# Recognition of the toxin RelE by a helical minibinder

The target was the addiction module toxin RelE from an unclassified member of the Spirochaetota, possibly a single domain of it.

Target sequence: MSKLKYNIFYSDEVFSHLLSIDKKYWPQIKHKIIEQLIHEPDTETRNRKPLSNPPIDDRWELRFGPQNCFRVFYKIDYHNNEVLILAIGVKIKEKLYIGKKEIKL

Starting minibinder sequence: MRERLVAEALRRVRRFLKEGRALEALAAFIMKHYFNTDDADEFLEAILRALEEARPELAGDPSYREALEEVREIRDEAERQRRRR

The predicted pose of the binder on its target:
Amino acid sequence: MSKLKYNIFYSDEVFSHLLSIDKKYWPQIKHKIIEQLIHEPDTETRNRKPLSNPPIDDRWELRFGPQNCFRVFYKIDYHNNEVLILAIGVKIKEKLYIGKKEIKL
Amino acid sequence: MRERLVAEALRRVRRFLKEGRALEALAAFIMKHYFNTDDADEFLEAILRALEEARPELAGDPSYREALEEVREIRDEAERQRRRR
């Protein structure tokens, strides 16, 4: 019953990323972030993956939504039990967009 | 300071609508507060109340109807997310 609980924070640039996403998805995005990241943000599951290559930071991604298109990039601060949301993007035809910019994977 | 946040939201919505400001500015304000507050439902209700109170002034403006419909859609989706278990 006593599971570790993380506090979730959003970097300011995330809100510019969300402006490019249809607002009908905002409650789903918020709900999924809280649901998936409040207790076990660092457990690899179908939805949560560490970023690959040698990890320089504790960086992860959360995948969800219609056709698995939403990507939430986050960093874990274990010292303070915090999750910082760094970016929110949409994957379209194998290409990742954060805001209106394509991000090279 | 949740009551303070709700009062500020009402004040900003009324100002935006009275000035005829672009809905994008209101949407950005809504999104930032919606994601950053534990009282998201209270915030959405404050926005809806402010829009309803402005109806006599703005009912003939297509931007008003569009703004009201958008906020209602966000609130309805937020309620659907809460009802899932």
């Amino acid at each position: 019953m006593s599971k570790l609980k993380y506090n979730i924070f959003y970097s300011d640039e995330v809100f510019s990323h969300l402006l490019s996403i249809d607002k009908k998805y905002w409650p789903q995005i918020k709900h999924k972030i809280i649901e998936q990241l409040i207790h076990e943000p660092d457990t690899e599951t179908r939805n949560r993956k560490p970023l690959s290559n040698p990890p320089i930071d504790d960086r992860w991604e959360l995948r969800f939504g219609p056709q698995n298109c939403f990507r939430v990039f986050y960093k874990i601060d274990y010292h303070n039990n915090e999750v910082l949301i760094l970016a929110i993007g949409v994957k379209i035809k194998e290409k990742l967009y954060i805001g209106k910019k394509e991000i090279k994977l | 300071m949740r009551e303070r946040l709700v009062a500020e939201a009402l004040r900003r919505v009324r100002r935006f609508l009275k000035e005829g400001r672009a809905l994008e500015a209101l949407a950005a304000f809504i999104m930032k507060h919606y994601f950053n507050t534990d009282d998201a439902d209270e915030f959405l209700e404050a926005i809806l109340r402010a829009l309803e109170e402005a109806r006599p002034e703005l009912a003939g403006d297509p931007s008003y109807r569009e703004a009201l419909e958008e906020v209602r859609e966000i609130r309805d989706e937020a309620e659907r997310q809460r009802r899932r278990r």

All structures and binding outcomes described here were computed by a model, and none was measured.

## Helices 3 and 4

The first design carried I74→Y. In helix 4 of the starting binder, I74 lay against K23, W26 and P27 of the target. When this substitution was applied, contact with the target was predicted to weaken. The model could not place the complex with confidence, so no contacts could be assigned to the tyrosine. A long, rigid ring may have been too large for the space that isoleucine filled. The starting sequence remained the parent, the design on which further substitutions were made.

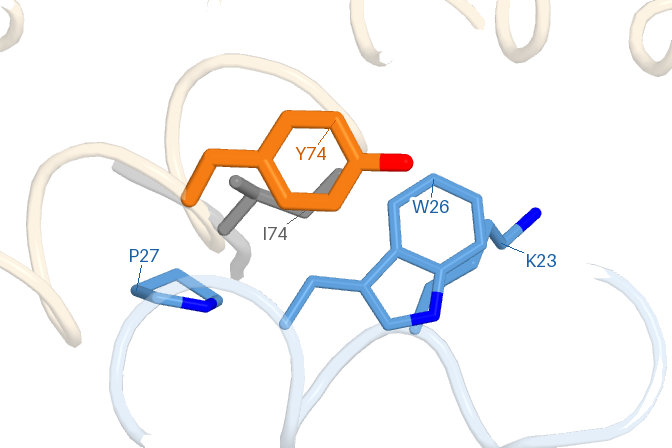
I74→Y near target K23, W26 and P27, with the old side chain in gray, the new one in orange and the target's residues in blue. Dashes in these pictures mark polar contacts in a single prediction; the text goes by what most predictions agree on, which may be fewer bonds.

The next design combined E42→A/A67→L, in helices 3 and 4 respectively. Neither original residue touched the target consistently. In the model, this variant engaged the target more strongly than its parent did, and it became the new parent. The new side chains also stayed clear of the target. Elsewhere, binder F35 gained a backbone hydrogen bond to target K30, while binder M31, Y34 and F35 lost their respective contacts with L18, P27 and I29. These shifts did not readily explain the gain. Alanine and leucine both suit helices and may have steadied the binder's fold, but their contributions could not be separated.

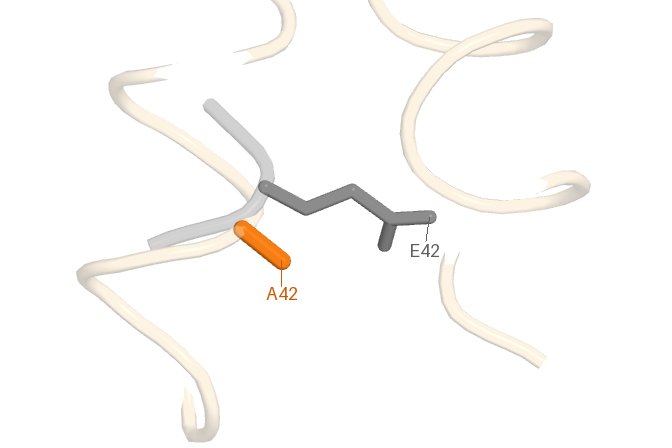
E42→A, with no target residue near enough to be drawn.

## Helix 2 and its partners in helix 4

In F35→Y/E73→D, the first substitution fell in helix 2, where F35 rested against target Y10, F15, L18, W26 and K30. Binder E73, in helix 4, lay close to the like charge of target D22. With both installed, the binder was expected to prove inferior, and the parent was kept. Y35 held the same neighbors and hydrogen-bonded to the target backbone at W26 and K30, while D73 made no lasting contact. The hydroxyl may have cost more to bury in this largely nonpolar site than its bonding repaid, although the aspartate, which suits helices less well than glutamate, could also have been responsible.

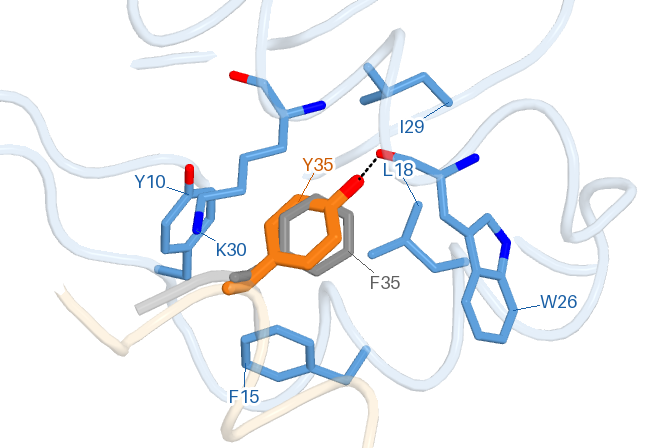
F35→Y among target Y10, F15, L18, W26, I29 and K30.

A28→L/A78→T enlarged two alanines. A28, in helix 2, had no regular partner on the target, and A78, in helix 4, touched target P27. The prediction was that this binder might well hold the target more avidly, and both substitutions were carried forward. L28 reached target F15, and T78 kept the contact with P27. Binder M31 added contacts with F15 and L18 and binder Y34 regained P27, although I74 and E77 in helix 4 lost touch with P27 and K24, respectively. Leucine plausibly extended the hydrophobic surface covering F15, but it was not tested apart from the threonine.

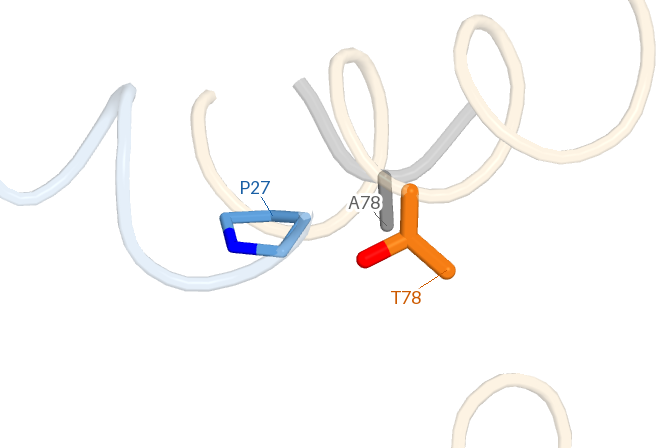
A78→T beside target P27.

## Residues facing target K30

T37→D altered the loop after helix 2, where T37 formed a backbone hydrogen bond with target K30. Within the binder, this change decreased the predicted affinity, and it was not retained. The binder adopted a different pose, in which D37 had no stable contact with the target. An acid near a lysine might have seemed attractive, but the original bond involved the backbone. Threonine may have helped hold the loop in a shape that presented it.

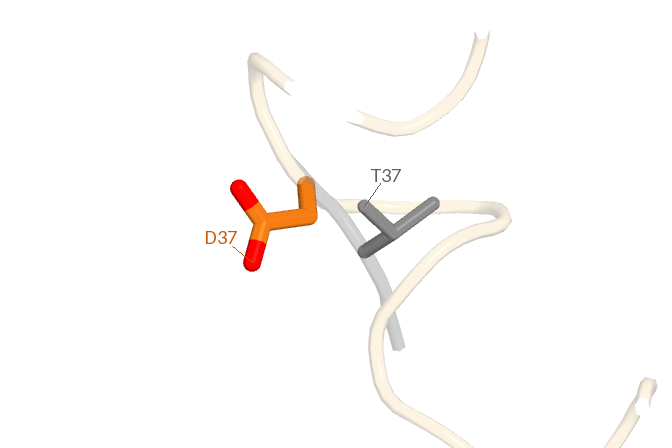
T37→D with the old binder laid onto the new pose, and no target residue near enough to be drawn.

F35→L replaced the binder's aromatic ring that lay among target Y10, F15, L18, W26 and K30. The computed outcome was a greatly destabilized complex, so F35 stayed. Leucine kept Y10, F15, L18 and the backbone hydrogen bond to K30, but no longer packed against W26 or K30. Hydrophobicity alone was apparently insufficient. The broad, flat ring of phenylalanine probably spanned the site in a way that a shorter, branched side chain could not.

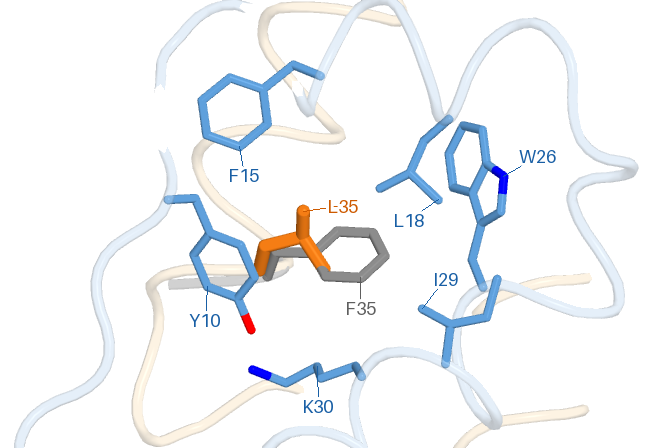
F35→L among target Y10, F15, L18, W26, I29 and K30.

T37→I/E77→K paired the loop residue bonded to target K30 with a helix 4 glutamate that touched target P27. When these substitutions were applied, modelled binding weakened sharply, and both were dropped. I37 preserved the backbone hydrogen bond, and K77 lay against target K24 as well as P27. The charge reversal put a lysine beside the target's lysine-rich surface, so repulsion was a likely cost. Losing the threonine hydroxyl may also have mattered, as T37→D had suggested.

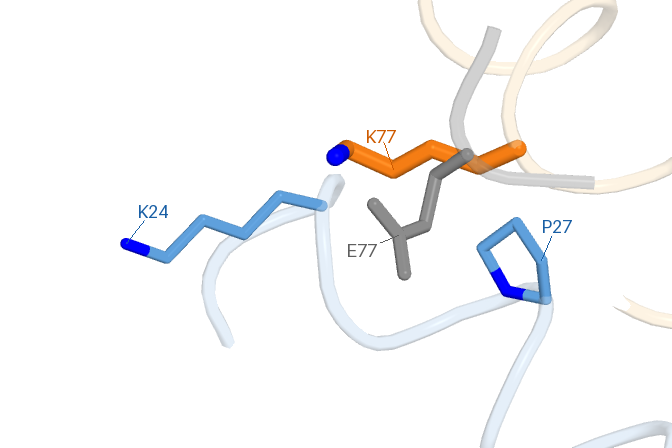
E77→K beside target K24 and P27.

Y34→Q removed a ring in helix 2 that lay against target W26, P27 and K30, at a position that also made a backbone hydrogen bond to K30. This variant was computed to engage the target less strongly than the parent, which was kept. The pose changed, and Q34 found no consistent partner. Aromatic faces pack well against proline rings and the aliphatic part of lysine, and a flexible, polar glutamine probably offered too little of that surface to hold the binder in place.

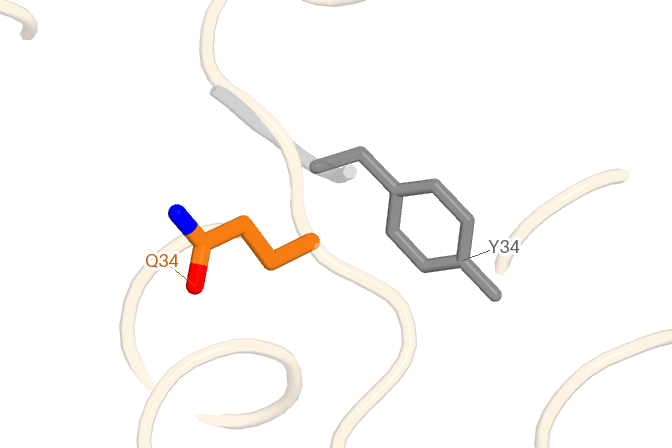
Y34→Q with the old binder laid onto the new pose, and no target residue near enough to be drawn.

A40→L enlarged a helix 3 residue that only grazed target K30. With it installed, the binder was predicted to prove far inferior, and the substitution was discarded. Leucine was likewise only in marginal contact with K30. Binder F35 gained a contact with target I29 but lost its backbone hydrogen bond to K30. These small changes did not account for so large a penalty, though the added bulk may have disturbed the neighboring loop and the end of helix 2.

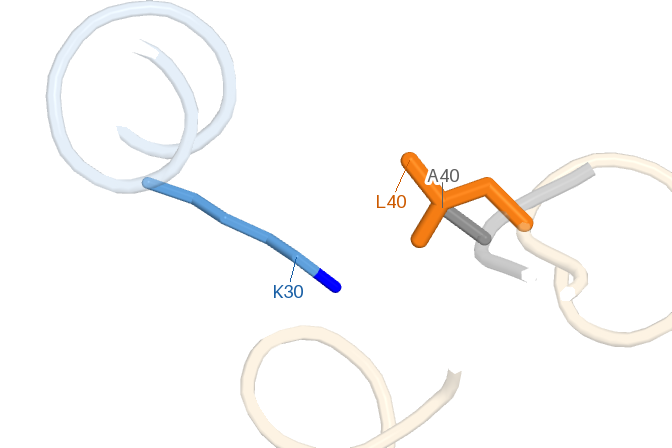
A40→L near target K30.

## Charged contacts at the rim

In K32→L/T78→M, the helix 2 lysine had formed a salt bridge with target D12 and leaned on F15, while the helix 4 threonine had touched target P27. The model suggested that this binder might well hold the target less avidly, and the parent stood. In a different pose, L32 met target Y10 and M78 made no lasting contact. Loss of the salt bridge could have loosened one edge of the interface, or the long methionine could have fitted poorly at the other. The paired design did not distinguish these possibilities.

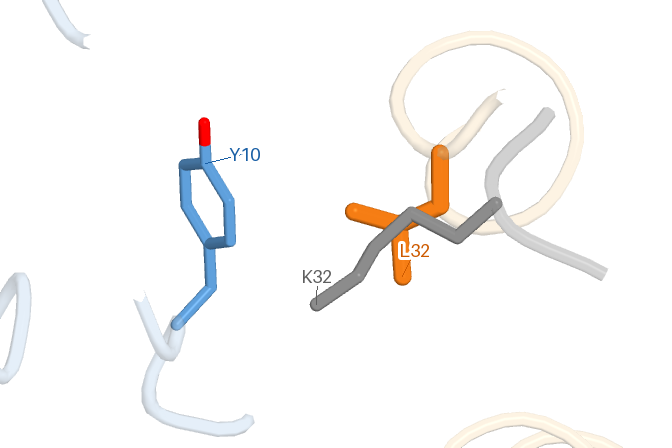
K32→L with the old binder laid onto the new pose, showing target Y10.

E70→R reversed the charge of a helix 4 residue that lay along target K23 and formed a salt bridge with it. This change lowered the binder's computed affinity and was not adopted. Arginine still touched K23, but now brought a positive charge close to it. Because the packing survived, the exchange of attraction for repulsion was the likely cause.

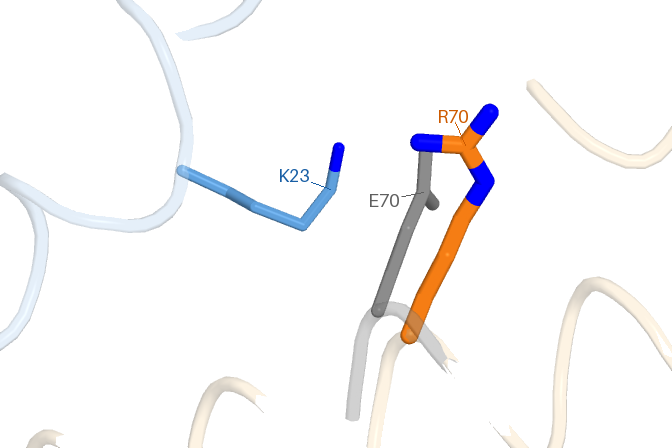
E70→R beside target K23.

## The face around target F15 and W26, and its margins

M31→A shortened a helix 2 side chain that touched target F15, L18, L19 and W26. The predicted outcome was a more stable complex, and this design became the parent. Alanine retained only F15 and W26, but binder L28 now reached target S16 and L19 as well. Binder F35 gained I29 while losing F15 and its backbone hydrogen bond to K30. Methionine may have propped the surfaces apart, so that a methyl group let helix 2 settle more favorably. A residue with many neighbors was thus not necessarily the best fit.

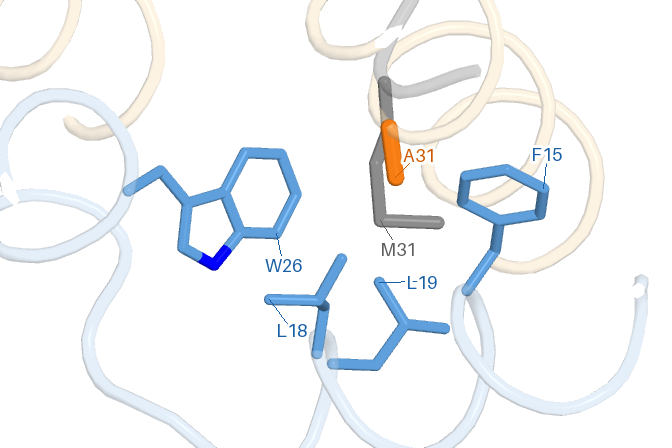
M31→A facing target F15, L18, L19 and W26.

A40→P returned to the helix 3 alanine at the fringe of target K30. When it was applied, binding was expected to persist essentially unchanged, and the parent kept its alanine. Proline made no regular contact with the target, and binder F35 recovered its backbone hydrogen bond to K30. Proline is compact and often tolerated near the start of a helix, which may explain why it was accepted where leucine was not.

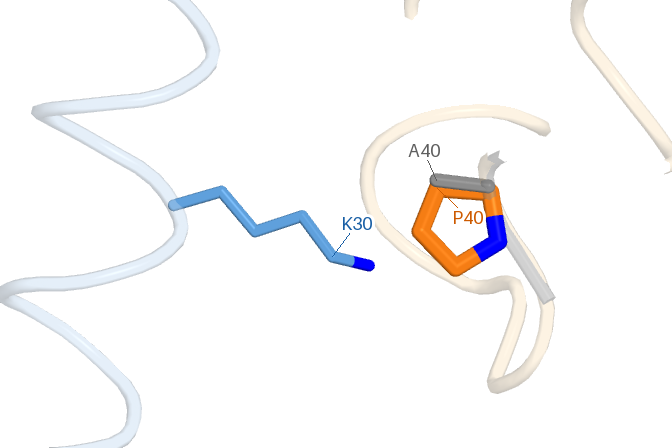
A40→P near target K30.

I74→K/E77→Q changed two helix 4 residues, of which I74 touched target K23, W26 and P27, and E77 touched P27. In the prediction, this variant engaged the target far less strongly than the parent did, and it was set aside. K74 kept K23 and W26, Q77 shifted to target K24, and neither touched P27. Binder E73 and R85 also lost their respective contacts with K24 and H31. Adding a positive charge and removing a negative one beside the target's lysines probably compounded the loss of nonpolar packing, though neither substitution was tested alone.

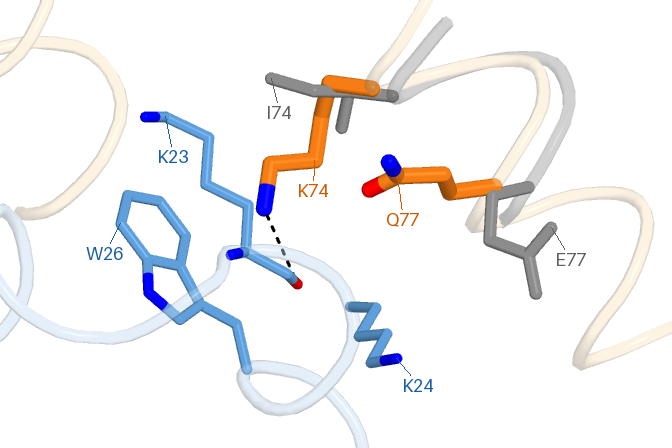
I74→K/E77→Q with the old binder laid onto the new pose, showing target K23, K24 and W26.

L28→Y/A31→L enlarged two neighbors on helix 2. L28 had touched target F15, S16 and L19, and A31 had touched F15 and W26. With this pair installed, the binder was modelled as inferior, and the parent was retained. Y28 lost S16, while L31 reached F15, L18, L19 and W26, just as methionine had. The result was consistent with a preference for a small residue at position 31, although the tyrosine could have contributed to crowding.

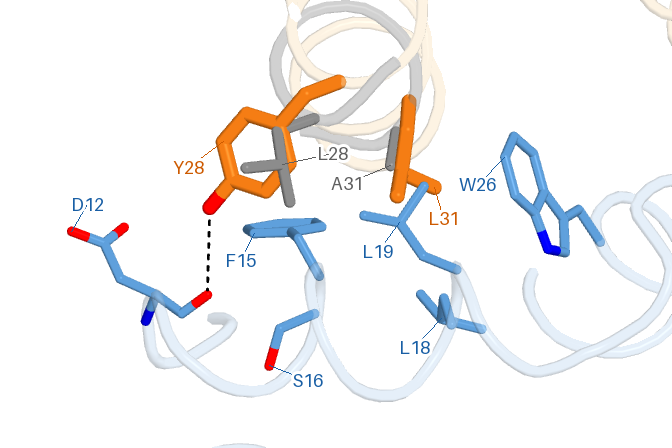
L28→Y/A31→L facing target D12, F15, S16, L18, L19 and W26.

I30→A/A31→E also altered helix 2, where I30 only brushed target W26 and A31 lay against F15 and W26. The model indicated that this binder might well hold the target much less avidly, and neither substitution was kept. A30 touched W26, E31 retained only F15, and binder L28 lost its contacts with F15, S16 and L19. A carboxylate on this hydrophobic face would be costly to strip of water and may have displaced the helix. Removing isoleucine could also have weakened the binder's own packing.

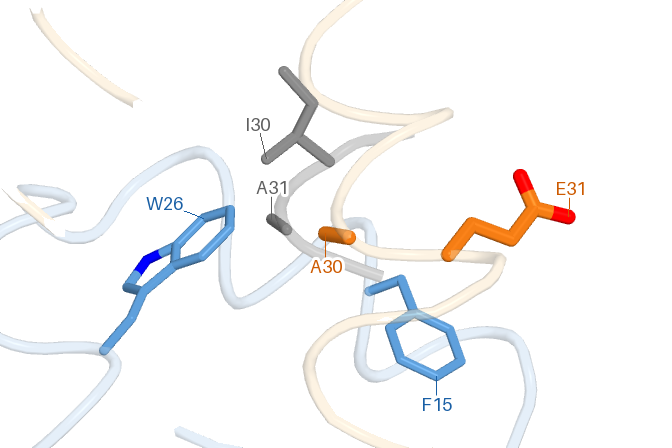
I30→A/A31→E with the old binder laid onto the new pose, showing target F15 and W26.

## The resulting interface

The best design overall carried A28→L/M31→A/E42→A/A67→L/A78→T. It was predicted to bind far better than the starting binder, with a confidently modelled interface.

Final minibinder sequence: MRERLVAEALRRVRRFLKEGRALEALALFIAKHYFNTDDADAFLEAILRALEEARPELAGDPSYRELLEEVREIRDETERQRRRR

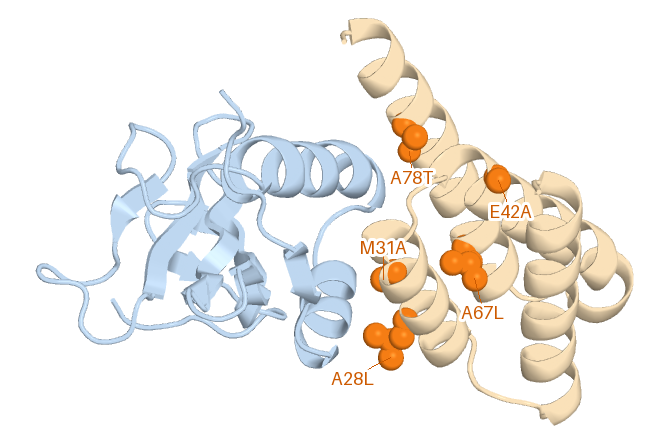
The whole final complex, with the target in pale blue, the binder in pale orange and the side chains that differ from the start as orange spheres.

The predictions favored a closely fitted, nonpolar face on binder helix 2. F35 supplied a phenyl ring against target Y10, L18, W26, I29 and K30, and Y34 an aromatic surface against W26, P27 and K30. A small alanine at binder position 31 faced F15 and W26, with leucine at 28 covering F15, S16 and L19. Binder Y34 and the loop residue T37 made backbone hydrogen bonds to target K30, and position 40 tolerated compact side chains.

On helix 4, the predictions favored isoleucine at 74 against target K23, W26 and P27, and glutamate at 70 paired with K23. Binder E77 and T78 beside target P27, K32 beside F15, and A42 and L67 away from the interface were supported only by paired substitutions. The models argued against removing the rings at binder positions 34 and 35, adding bulk at 31, 40 or 74, burying charge in the nonpolar face, and placing positive residues opposite target K23 and K24.